Editing a minibinder against a bacterial DUF2779 protein

The target, a bacterial DUF2779 domain-containing protein or one domain of it: MTEKAAMKIPDNEKHVLSKSTFIRGLQCDKSLYLNRKQPRLRDATPPELRRIFDTGTEVGLRARDRFPGGVDAGPESPFNHQESLRRTKELIDQGVPVLYEAAFQHERVLSIMNILVNDGSGWRAYEVKSSTSVTDTYVMDASLQYHIINGSGLTLKDISIVYINNGYVRRGAIDPAELFTMESVHDMVLRNHDFVKNEIERMKGVHRKSAIPEIAIGEH

The starting binder, 68 residues with three helices: QRPRRFSFDELEDLLFFLIERLRKAGFSARQIRRFERRIQQRAERNNPQQTFDEIIDMYDDLMRRRRR

Predicted structure:
């Protein structure tokens, strides 16, 4: 008997926390984490921020062309995480095989995955980046998301980073298969399991100590 | 048709950096709370792209008026 893929239902008595919201409760850790994860946002001027977000929007939409016919699980209101969690569960329970912006929660940390695909052999996750390479920071972020998604009750068979093919030569209309390179990071994510688990527990404990931790996020 | 490109993490991360800039520029906690509340109110009625545009416009307006 195949065990039903059971997503954890969010605790109605508890607040749903995103990665950023969870880390925000530990102010020093959040500043350090975000400065390493999002360096382009830290110092960008308003015009630069518009370009960064416009580029990310275009890249994200074009990446969906590699996995057409999906359903967007994102909520109408951008900060309504409960709607996103509920919608994701409903779509998975209905047997929808391709989801965009799927939300999962585990240990009060929210993860939002760009593309989630069940090809009949299991669930695969694809995190889309507007860069031209895979970095250690991207691998660590994928490791966190993998931990959250599996901990919520959805077993991932694979997780990949989708990024821009630096050697792409446009010959008319953009070809989605040629624009992106997909690279599985599943093996690296599995190696990071204990590190991610310990970092989450450490961040929960740091709140009571008030000392600024020596957290080396993204050093690997 | 509604693009849902922006992840909610990215909008929250943007707000974090802009609020830190407002603090460094000397805005009071009350002014920053007003900024946050207005963004939240507009996000309830706007899609993610409109919400992003409002965040940038409101931040830019606050910083521009400060320089006068």
């Amino acid at each position: 008997m195949t065990e039903k893929a059971a997503m954890k239902i969010p605790d109605n008595e508890k607040h749903v926390l995103s990665k950023s919201t969870f880390i925000r409760g530990l102010q020093c850790d959040k500043s350090l984490y975000l400065n390493r994860k999002q360096p382009r946002l830290r110092d960008a001027t308003p015009p630069e921020l518009r370009r960064i977000f416009d580029t990310g929007t275009e890249v994200g939409l074009r990446a969906r062309d590699r996995f057409p016919g999906g359903v967007d699980a994102g909520p109408e209101s951008p900060f309504n995480h409960q709607e996103s969690l509920r919608r994701t569960k409903e779509l998975i329970d209905q047997g929808v095989p391709v989801l965009y912006e799927a939300a999962f929660q585990h240990e009060r940390v929210l993860s939002i995955m760009n593309i989630l695909v069940n090809d009949g052999s299991g669930w695969r996750a694809y995190e889309v980046k507007s860069s031209t390479s895979v970095t250690d920071t991207y691998v660590m972020d994928a490791s966190l998301q993998y931990h959250i998604i599996n901990g919520s009750g959805l077993t991932l068979k694979d997780i990949s980073i989708v990024y821009i093919n630096n050697g792409y030569v446009r010959r008319g209309a953009i070809d989605p298969a040629e624009l992106f390179t997909m690279e599985s990071v599943h093996d690296m994510v599995l190696r990071n399991h204990d590190f991610v688990k310990n970092e989450i527990e450490r961040m929960k404990g740091v709140h009571r100590k008030s000392a600024i931790p020596e957290i080396a996020i993204g050093e690997h | 048709q509604r693009p849902r490109r922006f992840s909610f993490d990215e909008l929250e991360d943007l707000l974090f950096f802009l609020i830190e800039r407002l603090r460094k520029a000397g805005f009071s906690a009350r002014q920053i709370r007003r900024f946050e509340r207005r963004i939240q109110q507009r996000a309830e009625r706007n899609n993610p792209q409109q919400t992003f545009d409002e965040i940038i416009d409101m931040y830019d307006d606050l910083m521009r008026r400060r320089r006068r």

The target site includes a hydrophobic helical patch at L41, P46, L49 and F53, a loop carrying P78 and F79, and polar residues such as S18, S20, R50, D54 and T57. Binder helices 1 and 3 make most of the contacts. Every structure and outcome here comes from prediction, and no binding has been measured. Each variant is compared with the working design, the best so far, and edits always name binder residues.

Variant 1. Q: What happens with F8Y in helix 1 and F52G in helix 3? A: Computed binding goes down, and the variant has no reliable pose. Before the edits, F8 rests against target H81 and I112, and F52 against target L49, R50 and F53. Glycine removes a ring and tends to loosen helices, a plausible cause, though the hydroxyl added at position 8 may also matter.

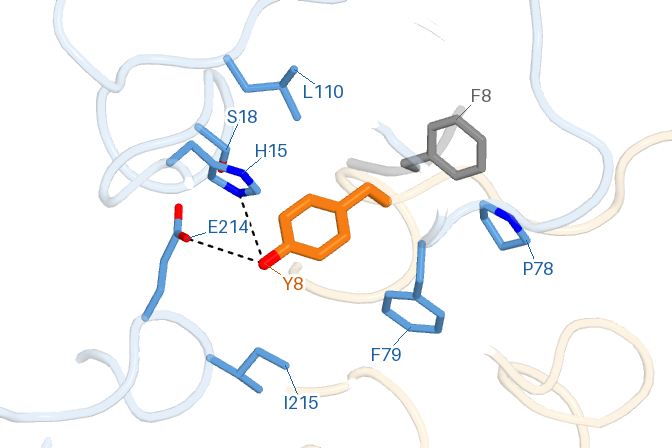
F8Y near target P78, F79 and L110, with the old side chain gray, the new one orange and target residues blue. Dashes in these pictures mark polar contacts in a single prediction; the text follows the consensus of the predictions, so the two can differ.

Variant 2. Q: How do F6Y, in the opening loop, and F52L fare? A: They come out behind in the prediction. Both original rings touch target F53, but the variant cannot be placed with confidence. Leucine may fill the space at position 52 less well, although either edit could be responsible.

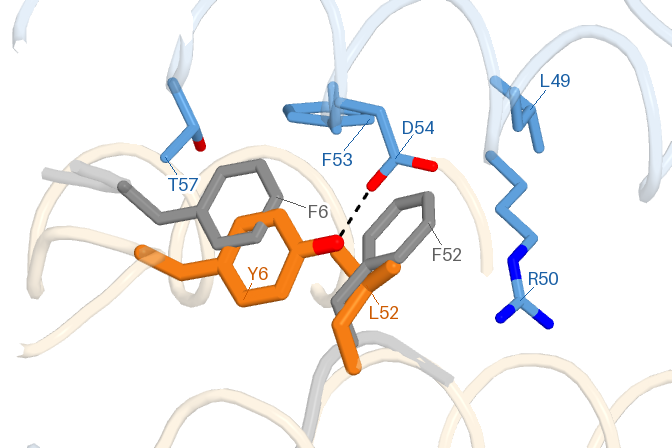
F6Y and F52L with target L49, R50, F53 and D54.

Variant 3. Q: What about P48M and I56H, both in helix 3? A: Predicted binding falls. P48 originally lies against target P78, and I56 against target P46, L49 and R50. Polar histidine may suit that largely hydrophobic surface poorly, but no dependable pose is available to test the idea.

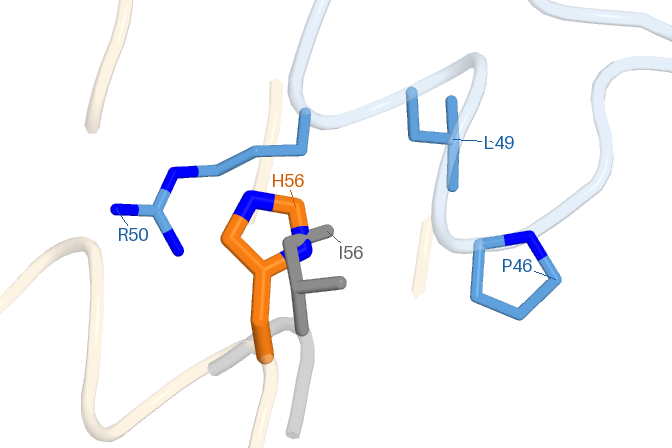
I56H beside target P46, L49 and R50.

Variant 4. Q: What follows from D13Y in helix 1 together with F52W? A: The pair comes out behind in the prediction. D13's hydrogen bonds to target S20 and Q38 give way to tyrosine bonds with target N35 and the R42 backbone, plus broader packing. W52 keeps the same neighbours. The binder shifts, and its E12 loses target S18 while its L14 loses target L49, suggesting that the added bulk displaces useful contacts.

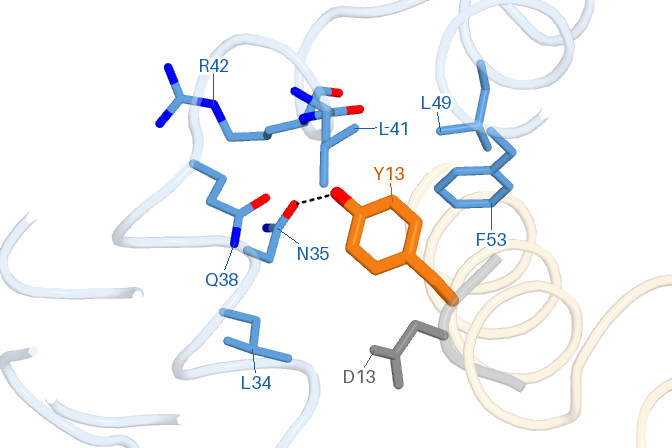
D13Y among target L34, N35, Q38, L41 and R42.

Variant 5. Q: How does helix 1 respond to D9E and F17Y? A: Computed binding drops. D9 starts with only a glancing contact, whereas F17 nestles among target L34, Q38, L41 and R42. A hydroxyl might be awkward there, but the variant's placement is too uncertain to say.

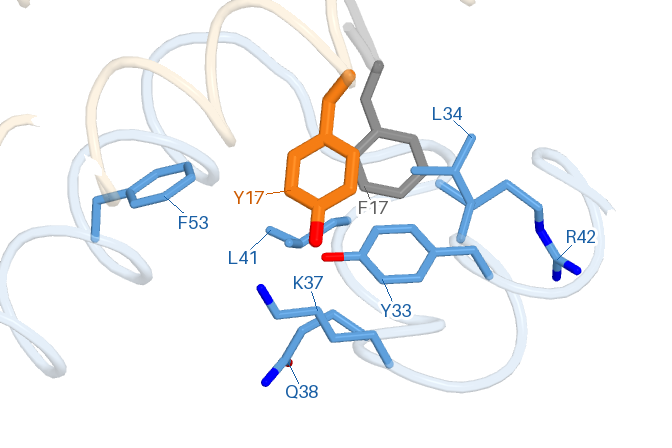
F17Y near target L34, Q38, L41 and R42.

Variant 6. Q: What if F6Y is paired with E10Q in helix 1? A: Computed binding goes up. Both positions already touch target F53, and they keep that contact as the pose shifts. Y6 adds packing and a hydrogen bond with target D54, while Q10 bonds to target T57 and the F53 backbone. Unlike their predecessors, both side chains can donate hydrogen bonds, which probably helps. This also points to F52L as the likelier problem in variant 2. Both edits enter the working design.

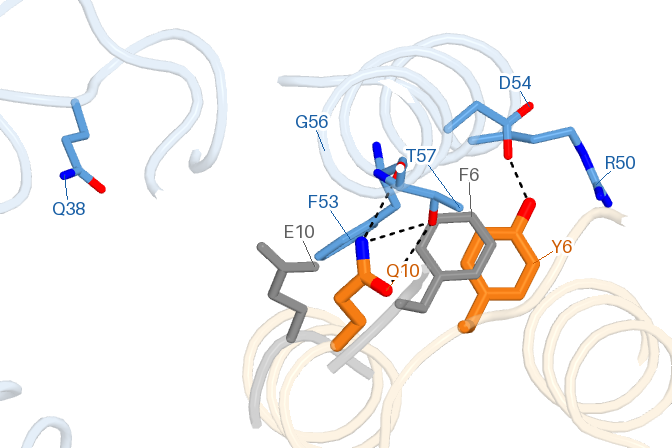
F6Y and E10Q with target F53, D54 and T57.

Variant 7. Q: What comes of R23Y in helix 1 and E44L in helix 2? A: The prediction puts them behind. R23 has no stable partner, whereas Y23 touches and hydrogen-bonds to target E219. Position 44 goes from grazing target S77 to bonding with it through the backbone. These added contacts do not explain the decline.

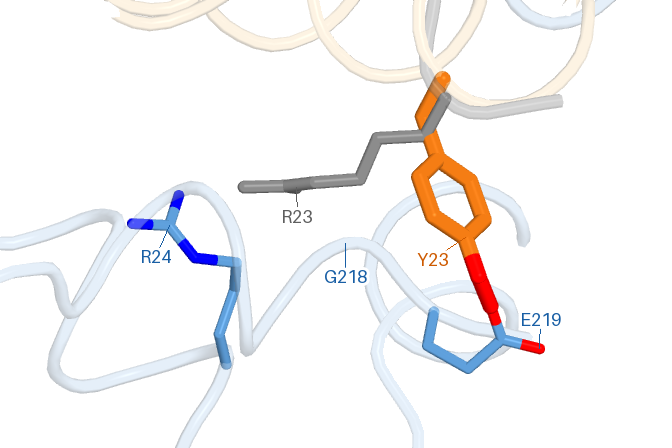
R23Y near target R24, G218 and E219.

Variant 8. Q: How do D9P and I56L compare with the working design? A: Modelled binding goes down. In the working design, D9 forms a salt bridge with target K19, despite the like charge of target E127 nearby. Proline trades this for packing against target I112. L56 keeps target P46 and adds R50. The lost bridge or proline's constraint on the helix may be the cost, but neither edit is isolated.

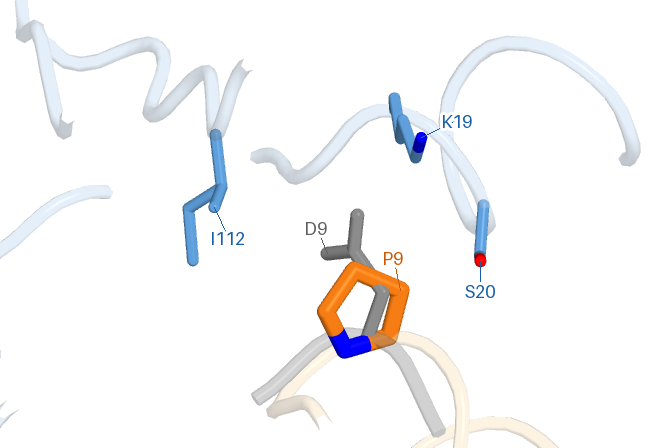
D9P with target K19, S20 and I112.

Variant 9. Q: What do E12D and F17I do in helix 1? A: They come out ahead in the prediction. The pose moves, and D12 exchanges a hydrogen bond to target S18 for one to S20 and a salt bridge with target K30. Where F17 touches only target L41, I17 reaches L34, L41 and L49. Binder D13 also pairs with target K37. The smaller side chains may let the helix settle more snugly, and both are carried forward.

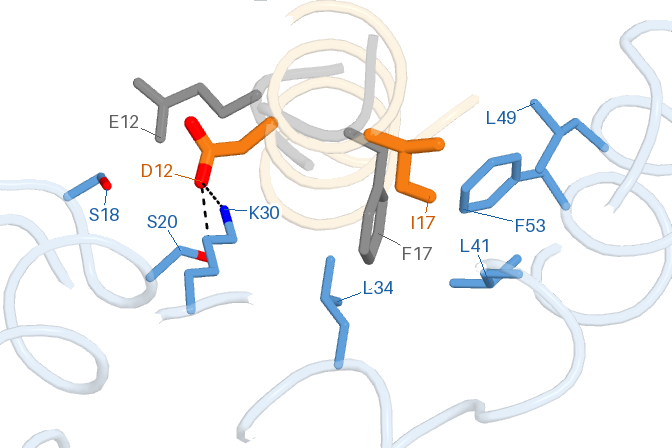
F17I and E12D with target S18, S20, K30, L34, L41 and L49.

Variant 10. Q: What is the effect of R5K in the opening loop and R21Q in helix 1? A: Predicted binding rises. K5 gives up arginine's salt bridge with target D72 and its backbone bond to target T57. Q21 keeps hydrogen bonds to the target backbone at R42 and A44, losing the one at L41. The gain may arise elsewhere: binder L14 and L18 now meet target L49, and binder K24 pairs with target D43, although the bridge to target K37 goes. The working design takes both edits.

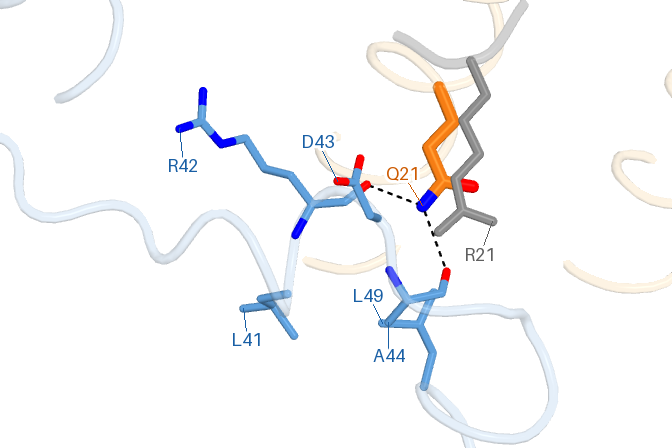
R21Q beside target L41, R42, D43 and A44.

Variant 11. Q: Where do D12G and F16L, both in helix 1, leave the design? A: Far behind in the prediction. D12, by now bonded to target S18, becomes a glycine that only brushes target S20. L16 keeps the ring's contact with target R24 and adds S20. Despite some new packing elsewhere, binder Q10 and L18 lose packing against target F53 and L49. A missing polar anchor and a more flexible helix could explain this, though F16L may contribute.

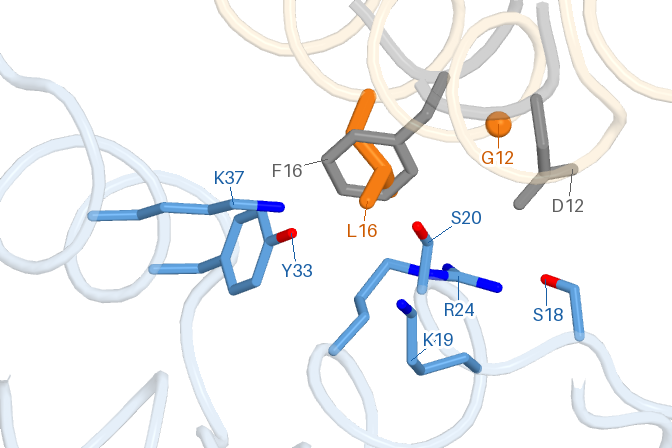
F16L and D12G near target S18, S20 and R24.

Variant 12. Q: What results from K24R in helix 1 and E36R in helix 2? A: Computed binding is essentially unchanged. R24 preserves the salt bridge with target D43 and adds packing and a backbone hydrogen bond at target R42, whose positive charge may offset the benefit. Position 36 has no lasting target contact either way. Neither edit is kept.

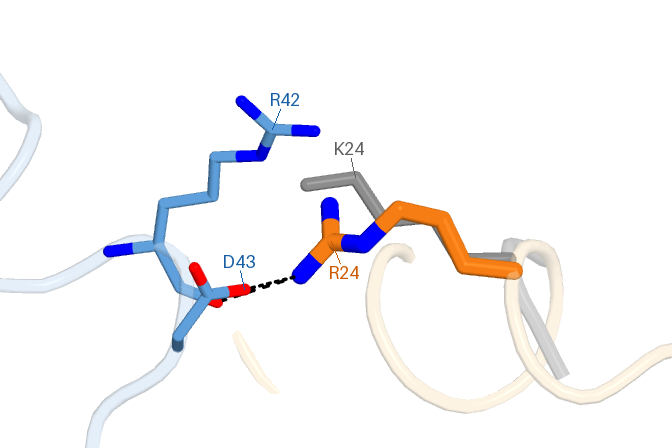
K24R with target R42 and D43.

Variant 13. Q: What happens when Y6L accompanies I56L? A: Computed binding goes down sharply. Y6's packing on target F53 and D54 and its bond to D54 vanish, leaving L6 grazing target P78. L56 moves from target P46 to R50. The binder shifts, also losing its R4 bridge to target D72. Tyrosine plausibly steadies this end, but I56L shares the suspicion, having appeared in variant 8 too.

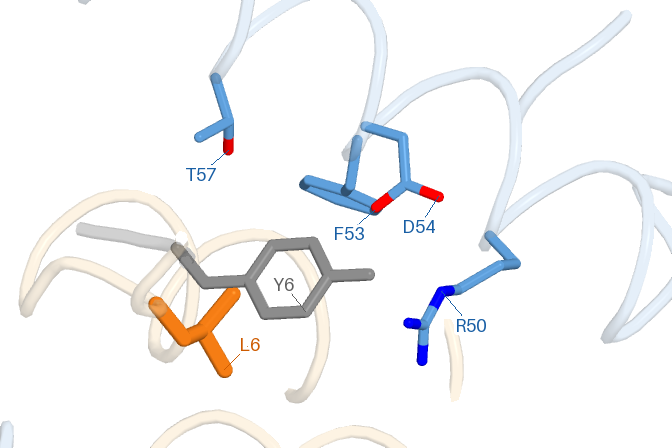
Y6L near target R50, F53, D54 and T57.

Variant 14. Q: How does the design take L14Y in helix 1 and A43L in helix 2? A: It falls far behind in the prediction, with no trustworthy pose. In the working design, L14 fits against target L49 and F53, while A43 touches target F79 and bonds through its backbone to target S77. Both replacements are larger, so crowding at either spot is a reasonable guess.

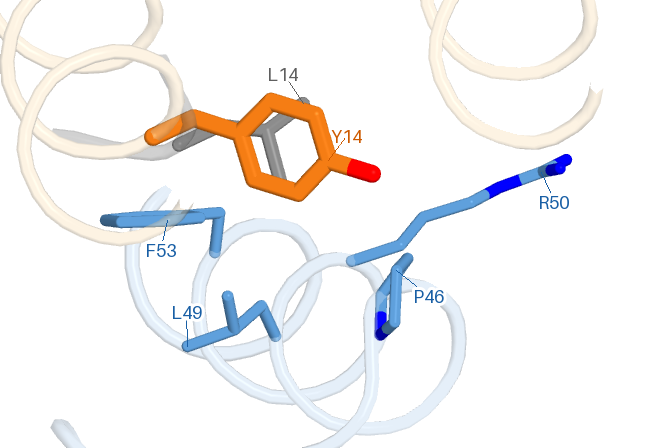
L14Y among target P46, L49, R50 and F53.

Variant 15. Q: What about Q10E and D13Y in helix 1? A: Modelled binding drops steeply. E10 still touches target F53 but loses the hydrogen bonds to its backbone and to target T57. Y13 adds packing against target L41 while giving up the bond to target S20. As in variant 4, extra packing seems a poor substitute for well-placed polar contacts.

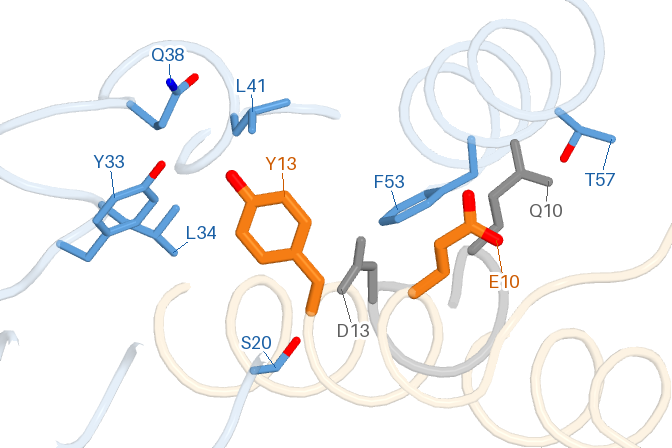
D13Y and Q10E with target S20, L41, F53 and T57.

Variant 16. Q: How do Y6M and F52V perform together? A: The prediction places them far behind. M6 leaves target F53 and D54 for P78, and V52 keeps target F53 but loses R50. The pose shifts, separating binder F8 from target F79 and binder L14 from target L49. The two rings may help hold the binder's orientation, though their contributions cannot be separated.

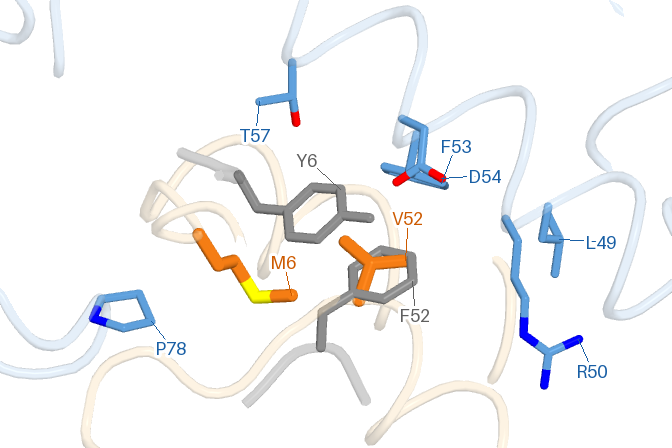
Y6M and F52V with target R50, F53, D54 and P78.

The best design overall is variant 10, which carries R5K, F6Y, E10Q, E12D, F17I and R21Q. It comes out far ahead of the start in the prediction, with a confidently modelled interface.

Its sequence: QRPRKYSFDQLDDLLFILIEQLRKAGFSARQIRRFERRIQQRAERNNPQQTFDEIIDMYDDLMRRRRR

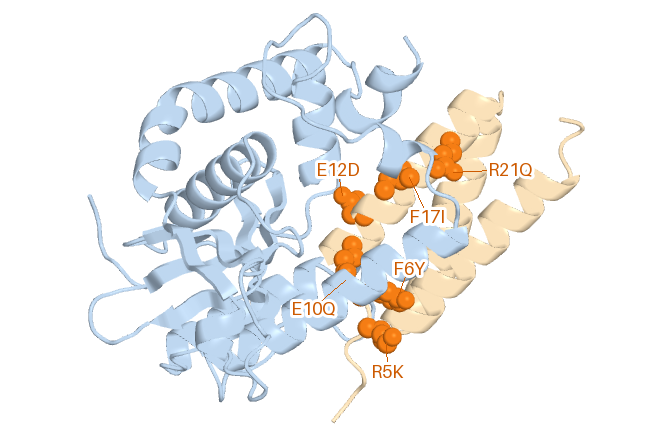
The final complex, with the target pale blue, the binder pale orange and side chains that differ from the start as orange spheres.

What does this target want from a binder? The predictions favor hydrophobic side chains of well-matched size. Binder L14, I17 and L18 cover target L49, binder F52 meets target R50 and F53, and binder I56 rests on target P46. Binder F8, L11, L15, A43, P48 and T51 together cover the target's P78 and F79 loop.

Around this core, the predictions favor specific polar partners: tyrosine at binder position 6 for target D54, glutamine at 10 for target T57 and the F53 backbone, and glutamine at 21 for the target backbone at R42 and A44. Aspartates at binder positions 9, 12 and 13 face target K19, S18 and S20, and a positive side chain at 24 pairs with target D43.

The predictions disfavor variants that remove the ring at binder position 6, replace F52 or I56, add bulk at 13, 14 or 43, or put proline at 9 or glycine at 12. Because every edit comes in a pair, these single-position lessons remain inferences.